Engineer: The target is the guanine nucleotide exchange factor MSS4 from Saccharomycetaceae.

Target sequence: MRAQCAFPGCHSAIIEITEPRTAQLPPDALESFQLMQRPDSKLGQFVIVDDVWDFDNIGVSKDLPNQSKPIEVSFNWNNKHYSVDRCIKYLICADCDRGPIGVVVHTKENQQLYILSLDSTSSK

Starting minibinder sequence: SMAAKLLRVLARLMRKAAKHPEIYIQARELYERLRAMVQRGEDIAALEPEIKDFLLEYGGYAGANSSSNV

In silico complex, binder last:
């Protein structure tokens, strides 16, 4: 199964969805990250990688401005617990530039992670 | 291969940077350097971080705006 751009004229392949890459985030994570949401999609599941080259195709935004309020999102991934320190950038579709479909974050554990929303993409 | 992926990423950035000549020129220079290294059978490990930094800094190509495809 592979995440792809949800836009009907695009369908750019983004990343293979595997169990090690998936994580359940808090129910408000998509809103906290200000990500687009497909209609009627409430999976609450995300794909997380620590290497941008794990994506088949991915685009990034410019650096986001400093957030005025903390982003209170924490999750378990790869048998470790992480808490978001700040969102650095959005993830967008590399081909059509639609999004945001995810975030690049710096964690309080001092790691940069790439978090793609499965409520912002489709699957095939 | 990693080299093939990096070439595809740079080629895509070149296409998207049509209205951003400073980004286009840098993407093209990285592309040609990488292609030459691959052709010579050289280790690309030194160039991979440079391309990652370029992608993360300029990959939005929307350095001018978020919908750089307008």
């Amino acid at each position: 199964m592979r995440a792809q751009c949800a836009f009907p004229g695009c369908h750019s392949a983004i990343i293979e969805i595997t169990e090690p890459r998936t994580a359940q985030l808090p129910p408000d994570a998509l809103e906290s990250f200000q990500l687009m949401q497909r209609p009627d999609s409430k999976l609450g599941q995300f794909v997380i990688v620590d290497d941008v080259w794990d994506f088949d195709n991915i685009g990034v935004s410019k650096d986001l401005p400093n957030q005025s309020k903390p982003i209170e999102v924490s999750f378990n991934w790869n048998n470790k617990h992480y808490s978001v320190d700040r969102c650095i950038k959005y993830l967008i579709c590399a081909d059509c530039d639609r999004g945001p479909i995810g975030v690049v974050v710096h964690t309080k554990e001092n790691q940069q992670l790439y978090i793609l929303s499965l409520d912002s993409t489709s699957s095939k | 291969s990693m080299a093939a992926k990096l070439l595809r990423v740079l080629a895509r950035l070149m296409r998207k940077a049509a209205k951003h000549p400073e980004i286009y020129i840098q993407a093209r220079e990285l592309y040609e350097r990488l292609r030459a290294m691959v052709q010579r059978g050289e280790d690309i490990a030194a160039l991979e971080p440079e391309i990652k930094d370029f992608l993360l800094e300029y990959g939005g190509y929307a350095g001018a705006n978020s919908s750089s495809n307008v």

All structures and changes in binding here are computed predictions, with no measurement to confirm them.

The first candidate is E48R. The binder's Glu48, in helix 3, hydrogen-bonds to the target's Trp53 and rests against it. What does arginine do?

Analyst: It comes out ahead in the prediction and becomes the current lead. Arg48 stays against Trp53, hydrogen-bonds to it through the backbone and adds a salt bridge to the target's Asp51. A positive charge probably suits that acidic neighbor better.

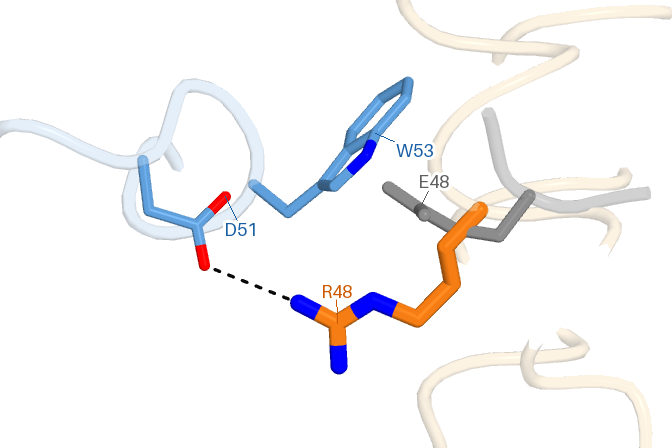
E48R beside the target's Asp51 and Trp53, with the old side chain gray, the new one orange and target residues blue. The close-ups each come from a single predicted structure, whose polar contacts are dashed; the text follows the consensus of the predictions, so the two can differ.

Engineer: Next is I51V, also in helix 3, where isoleucine leans on the target's Trp53.

Analyst: The prediction puts it ahead, so it stays. Valine keeps that contact, while the binder's Lys5 gains one with Trp53 and its Leu55 loses one. The smaller side chain may let the tryptophan settle differently.

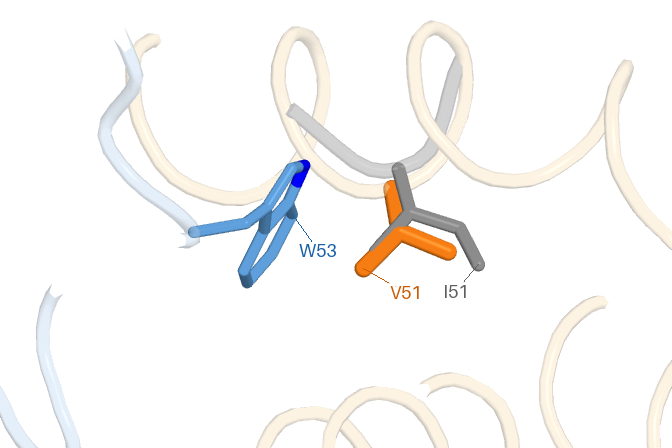
I51V with the target's Trp53.

Engineer: What about R48F, K52Y, S67Y and V70E together? Arg48 holds the target's Asp51 and Trp53, Lys52 lies against its Val52 and Trp53, Ser67 grazes its Lys62, and Val70 has no lasting contact.

Analyst: This candidate falls far behind in the prediction, with no reliable binding arrangement. Losing the salt bridge or crowding Trp53 with rings could contribute, but the replacements can't be judged separately.

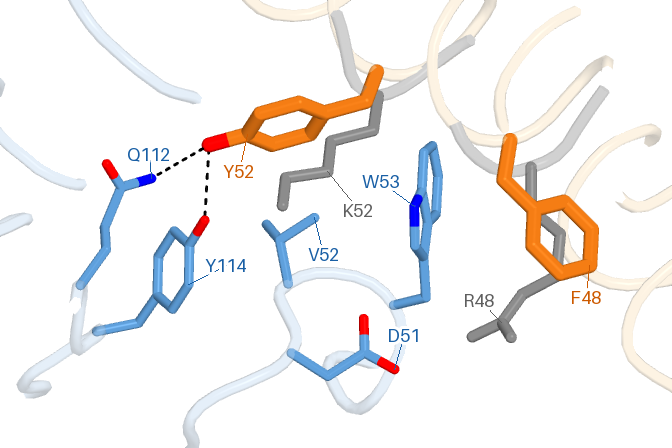
K52Y and R48F near the target's Asp51, Val52 and Trp53.

Engineer: And A18V with R48V? Ala18 is in a loop without regular target contact, and Arg48 still engages the target's Asp51 and Trp53.

Analyst: The pair comes out behind in the prediction. Val18 stays clear of the target, and Val48 touches Trp53 without the salt bridge or hydrogen bond. Those losses are the likelier cause, though neither replacement is isolated.

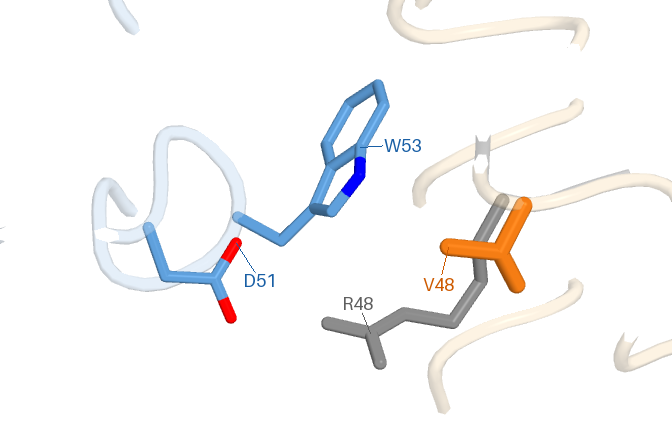
R48V with the target's Asp51 and Trp53.

Engineer: L55F changes a helix 3 leucine that only brushes the target's Trp53 and Val60.

Analyst: Phenylalanine is predicted to come out ahead and joins the current lead. Its ring meets the target's Val52, Trp53, Ile58, Gly59 and Val60, apparently filling more of this hydrophobic patch. The binder's Leu56 loses its packing against the target's Lys89.

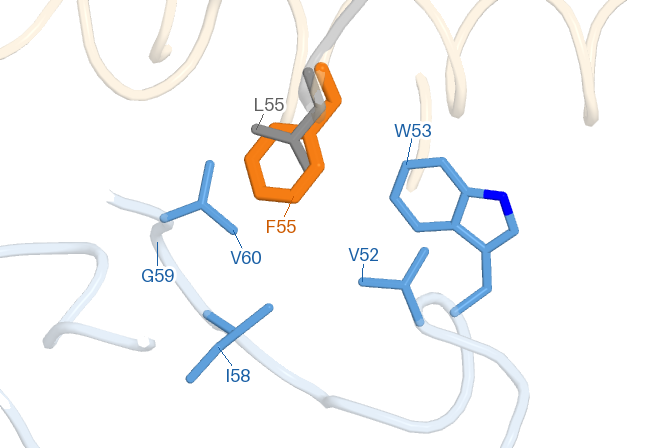
L55F among the target's Val52, Trp53, Ile58, Gly59 and Val60.

Engineer: Now R12T with F55I. Phe55 covers that patch. Arg12, in helix 1, hydrogen-bonds to the target's Asn57, touches Ala94 and forms a salt bridge with Asp95.

Analyst: They land far behind in the prediction, and no dependable complex emerges. Threonine lacks arginine's reach and charge, and isoleucine lacks the broad ring. Either could matter.

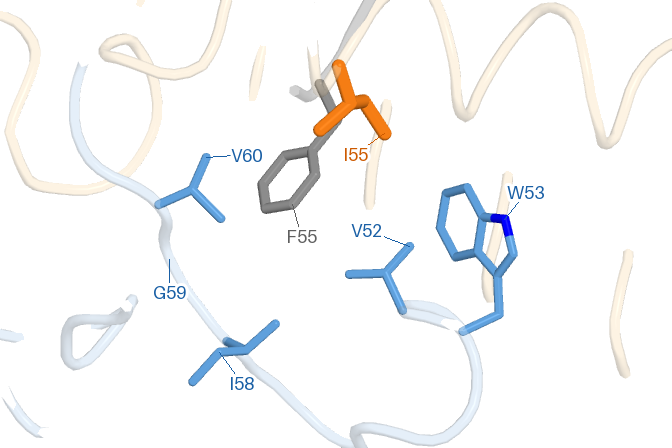
F55I with the target's Val52, Trp53, Ile58, Gly59 and Val60.

Engineer: The next candidate combines V9T, A11E, K19D and N65F. Val9 rests on the target's Trp53, while Ala11, Lys19 and the loop residue Asn65 have no consistent target contact.

Analyst: It comes out ahead in the prediction, and all four carry forward. Thr9 still touches Trp53, and Glu11 and Asp19 remain off the interface. Phe65 nestles among the target's Ser61, Tyr90, Ile92, Asp97, Gly99 and Pro100. The binder's Ala64 gains a backbone hydrogen bond to Asp97 and its Ser67 reaches Tyr90, though its Phe55 leaves Trp53. Anchoring the loop plausibly helps, but the credit belongs to the group.

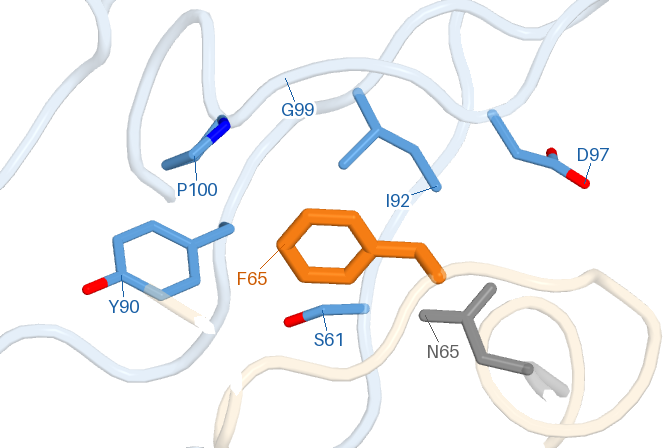
N65F, with the old binder laid onto the new pose, near the target's Tyr90, Ile92 and Pro100.

Engineer: How does K5N fare? Lys5, in helix 1, lies along the target's Trp53 and hydrogen-bonds to the backbone of the target's Trp53 and Phe55.

Analyst: Far behind in the prediction, without a trustworthy placement on the target. Asparagine is uncharged and probably too short to reach those backbone oxygens.

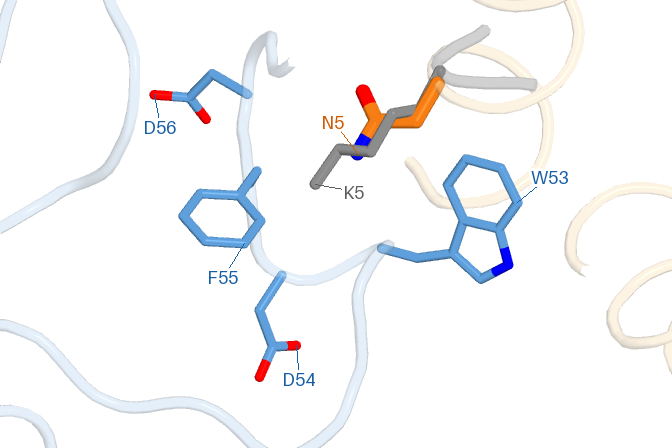
K5N beside the target's Trp53, Asp54, Phe55 and Asp56.

Engineer: K52T replaces the helix 3 lysine lying against the target's Val52 and Trp53.

Analyst: It comes out level in the prediction, so the current lead stands. Threonine touches and hydrogen-bonds to Trp53, and the binder's Phe55 regains contact there, but Arg48 loses its hydrogen bond. These changes may cancel.

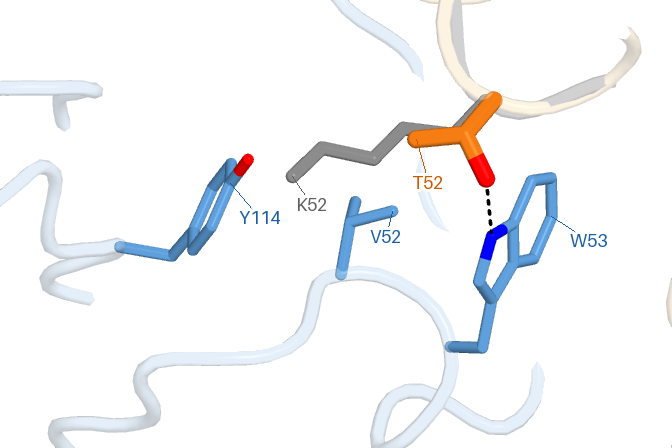
K52T with the target's Val52, Trp53 and Tyr114.

Engineer: Consider R48K, F55A, Y61H and F65N. Arg48 holds the target's Asp51 and Trp53, Phe55 and Phe65 occupy their hydrophobic patches, and Tyr61 leans on the target's Lys62.

Analyst: The prediction leaves this candidate far behind, and the binder shifts. Lys48 keeps the Trp53 contacts but lacks the salt bridge. Ala55, His61 and Asn65 merely skim the target, and the binder's Ala64, Ser67 and Val70 lose contacts. Weakening several anchors at once probably explains it.

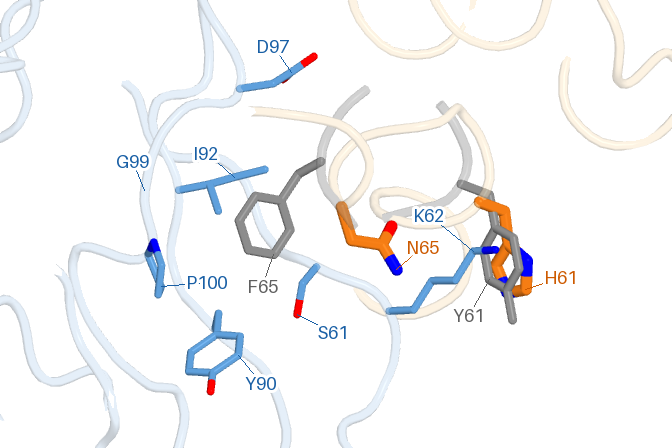
F65N and Y61H near the target's Lys62, Tyr90, Ile92 and Pro100.

Engineer: What of L56Y? Leu56, in helix 3, makes a backbone hydrogen bond to the target's Lys89.

Analyst: Tyrosine comes out far behind in the prediction. It keeps that bond, presses against the target's Lys89 and Tyr114, and hydrogen-bonds to Gln112 and Tyr114. However, the binder's Arg48 and Ala64 lose hydrogen bonds, and its Ser67 leaves the target's Tyr90. The bulky ring may win local contacts by unsettling others.

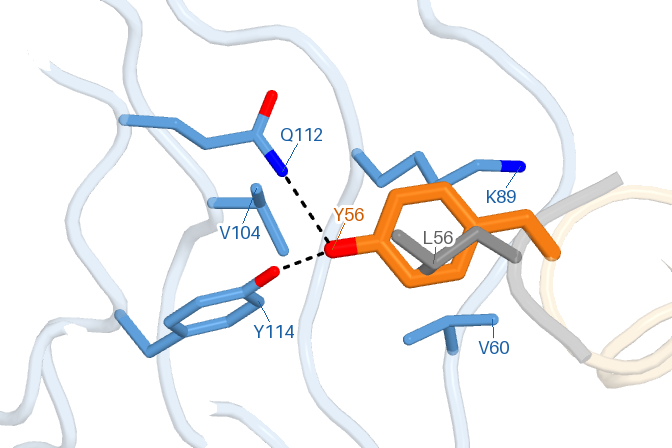
L56Y with the target's Lys89, Gln112 and Tyr114.

Engineer: F55L restores leucine where the ring now meets the target's Val52, Ile58, Gly59 and Val60.

Analyst: The two finish about even in the prediction, and Phe55 stays. Leucine touches the patch only lightly, but the binder's Arg12 gains packing against the target's Asn57, and Leu56 against Lys89. The ring's earlier advantage seems to depend on the surrounding design.

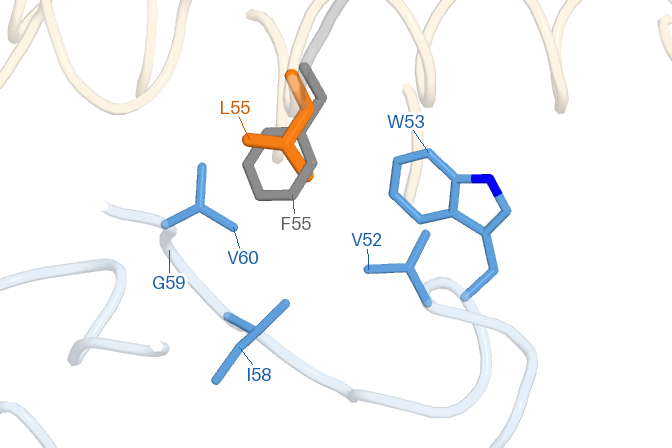
F55L among the target's Val52, Trp53, Ile58, Gly59 and Val60.

Engineer: Then K16L, in helix 1. Lys16 hydrogen-bonds to the backbone of the target's Ala94 and forms a salt bridge with Asp97.

Analyst: That replacement drops far behind in the prediction. Leucine makes no lasting contact, and the binder's Arg8 and Ser67 lose their hold on the target's Asn57 and Tyr90, respectively. This acidic loop appears to need a positive partner.

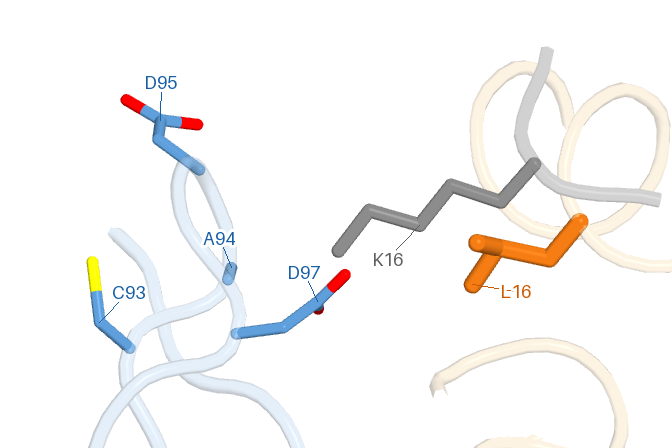
K16L near the target's Ala94, Asp95 and Asp97.

Engineer: How about K52A with S67N? Lys52 touches the target's Val52 and Trp53, and Ser67 its Tyr90.

Analyst: Together they come out ahead in the prediction and form the current lead. Ala52 still touches Trp53. Asn67 hydrogen-bonds to the target's Ser61 and the backbone of Lys62 and Asp63. Its amide may secure the binder's loop, although alanine could contribute too.

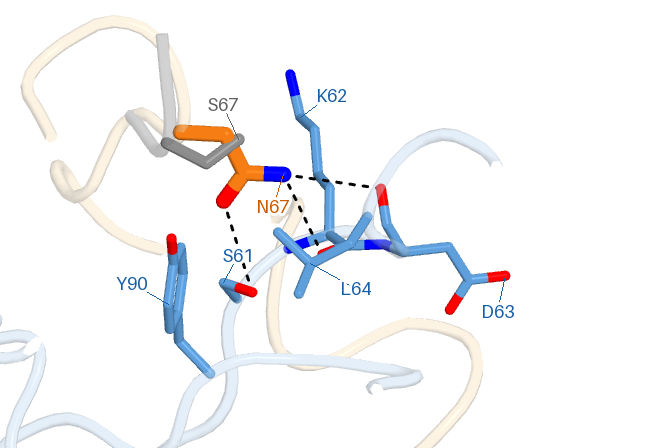
S67N beside the target's Ser61, Lys62, Asp63 and Tyr90.

Engineer: L56D changes the leucine that now both rests against the target's Lys89 and makes a backbone hydrogen bond to it.

Analyst: Aspartate ends up far behind in the prediction, with no convincing complex. Despite the nearby lysine, this spot may need a nonpolar surface, and partly burying a charge is costly.

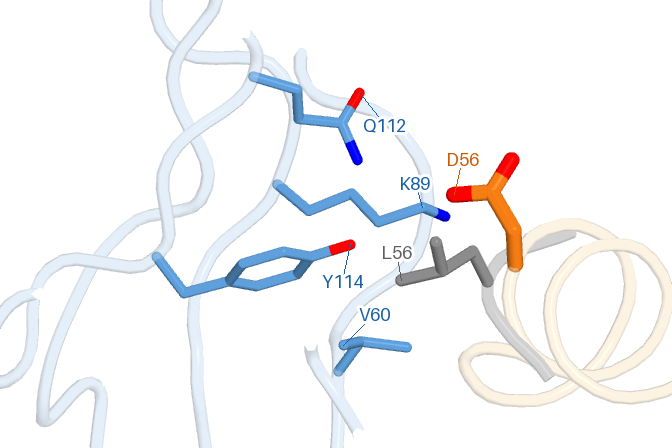
L56D with the target's Val60, Lys89 and Tyr114.

Engineer: And R12F with F65E? Arg12 engages the target's Asn57, Ala94 and Asp95, while Phe65 sits among its Ser61, Tyr90, Ile92, Gly99 and Pro100.

Analyst: In the prediction they trail far behind, and the binder's position is uncertain. A ring replaces a salt-bridging residue, and a charge replaces a hydrophobic anchor. Both look mismatched, but their effects can't be separated.

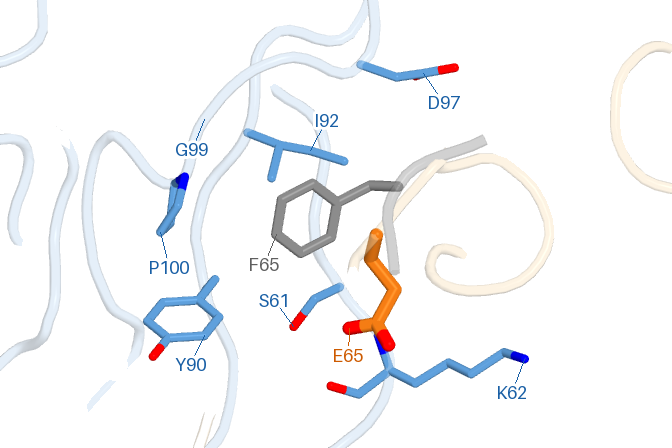
F65E near the target's Tyr90, Ile92, Asp97 and Pro100.

Engineer: G60K adds a side chain in helix 3, where glycine just grazes the target's Val60, Ser61 and Lys62.

Analyst: It comes out far behind in the prediction. The new lysine lies against the target's Lys62, the binder's Tyr61 loses that contact, and its Lys5 and Ala64 lose contacts elsewhere. Crowding and repulsion between like charges are both plausible.

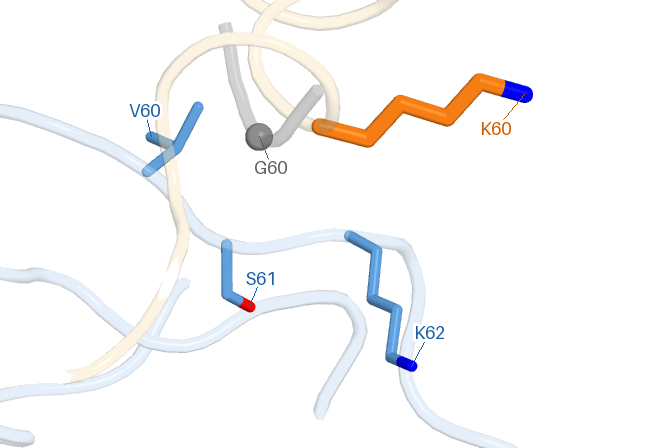
G60K with the target's Val60, Ser61 and Lys62.

Engineer: What does F65M do to the loop, where the ring touches the target's Ser61, Tyr90, Ile92, Gly99 and Pro100?

Analyst: The prediction places it behind, so Phe65 stays. Methionine retains Tyr90, Ile92 and Pro100 but misses Ser61 and Gly99. The binder's Ser66 and Ser68 find new contacts, while its Ala64 and Asn67 lose hydrogen bonds. A rigid ring probably positions this loop better than a flexible chain.

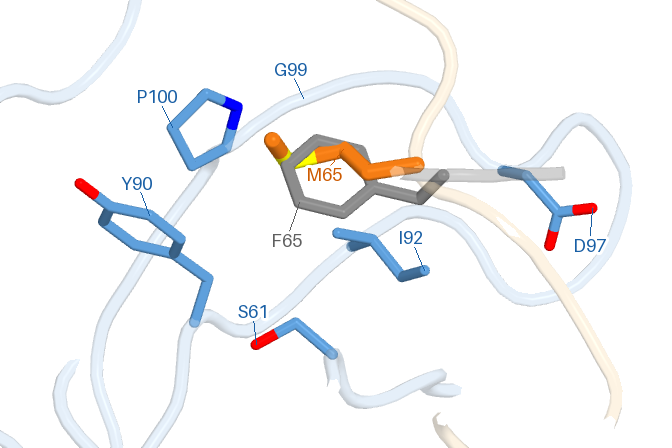
F65M among the target's Ser61, Tyr90, Ile92, Gly99 and Pro100.

Engineer: Which design is best overall?

Analyst: The current lead, carrying V9T, A11E, K19D, E48R, I51V, K52A, L55F, N65F and S67N. It comes out far ahead of the start in the prediction, with a confidently modelled interface.

Final sequence: SMAAKLLRTLERLMRKAADHPEIYIQARELYERLRAMVQRGEDIAALRPEVADFFLEYGGYAGAFSNSNV

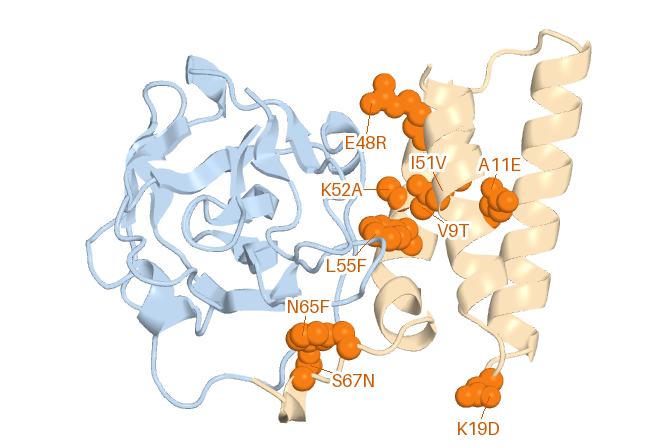
The final complex, with the target pale blue, the binder pale orange and side chains that differ from the start as orange spheres.

Engineer: What does this target want from a binder?

Analyst: The predictions favor enclosing the target's Trp53 with binder positions 2, 5, 6, 9, 48, 51 and 52, with small side chains working at 9, 51 and 52. They favor long, positive side chains facing its backbone oxygens and aspartates: the binder's Lys5 at Trp53, Lys16 at Asp97, Arg48 at Asp51 and probably Arg12 at Asp95, though Arg12 never changes alone.

They also favor phenylalanine or leucine at binder position 55, over the target's Ile58 and Val60, and phenylalanine at 65, against its Tyr90, Ile92 and Pro100. The binder's Asn67 appears to suit the target's backbone at Lys62 and Asp63.

They argue against removing those positive charges, putting tyrosine or aspartate in place of the binder's Leu56, or replacing its Gly60 with lysine. New local contacts may not pay if they disturb the anchors elsewhere.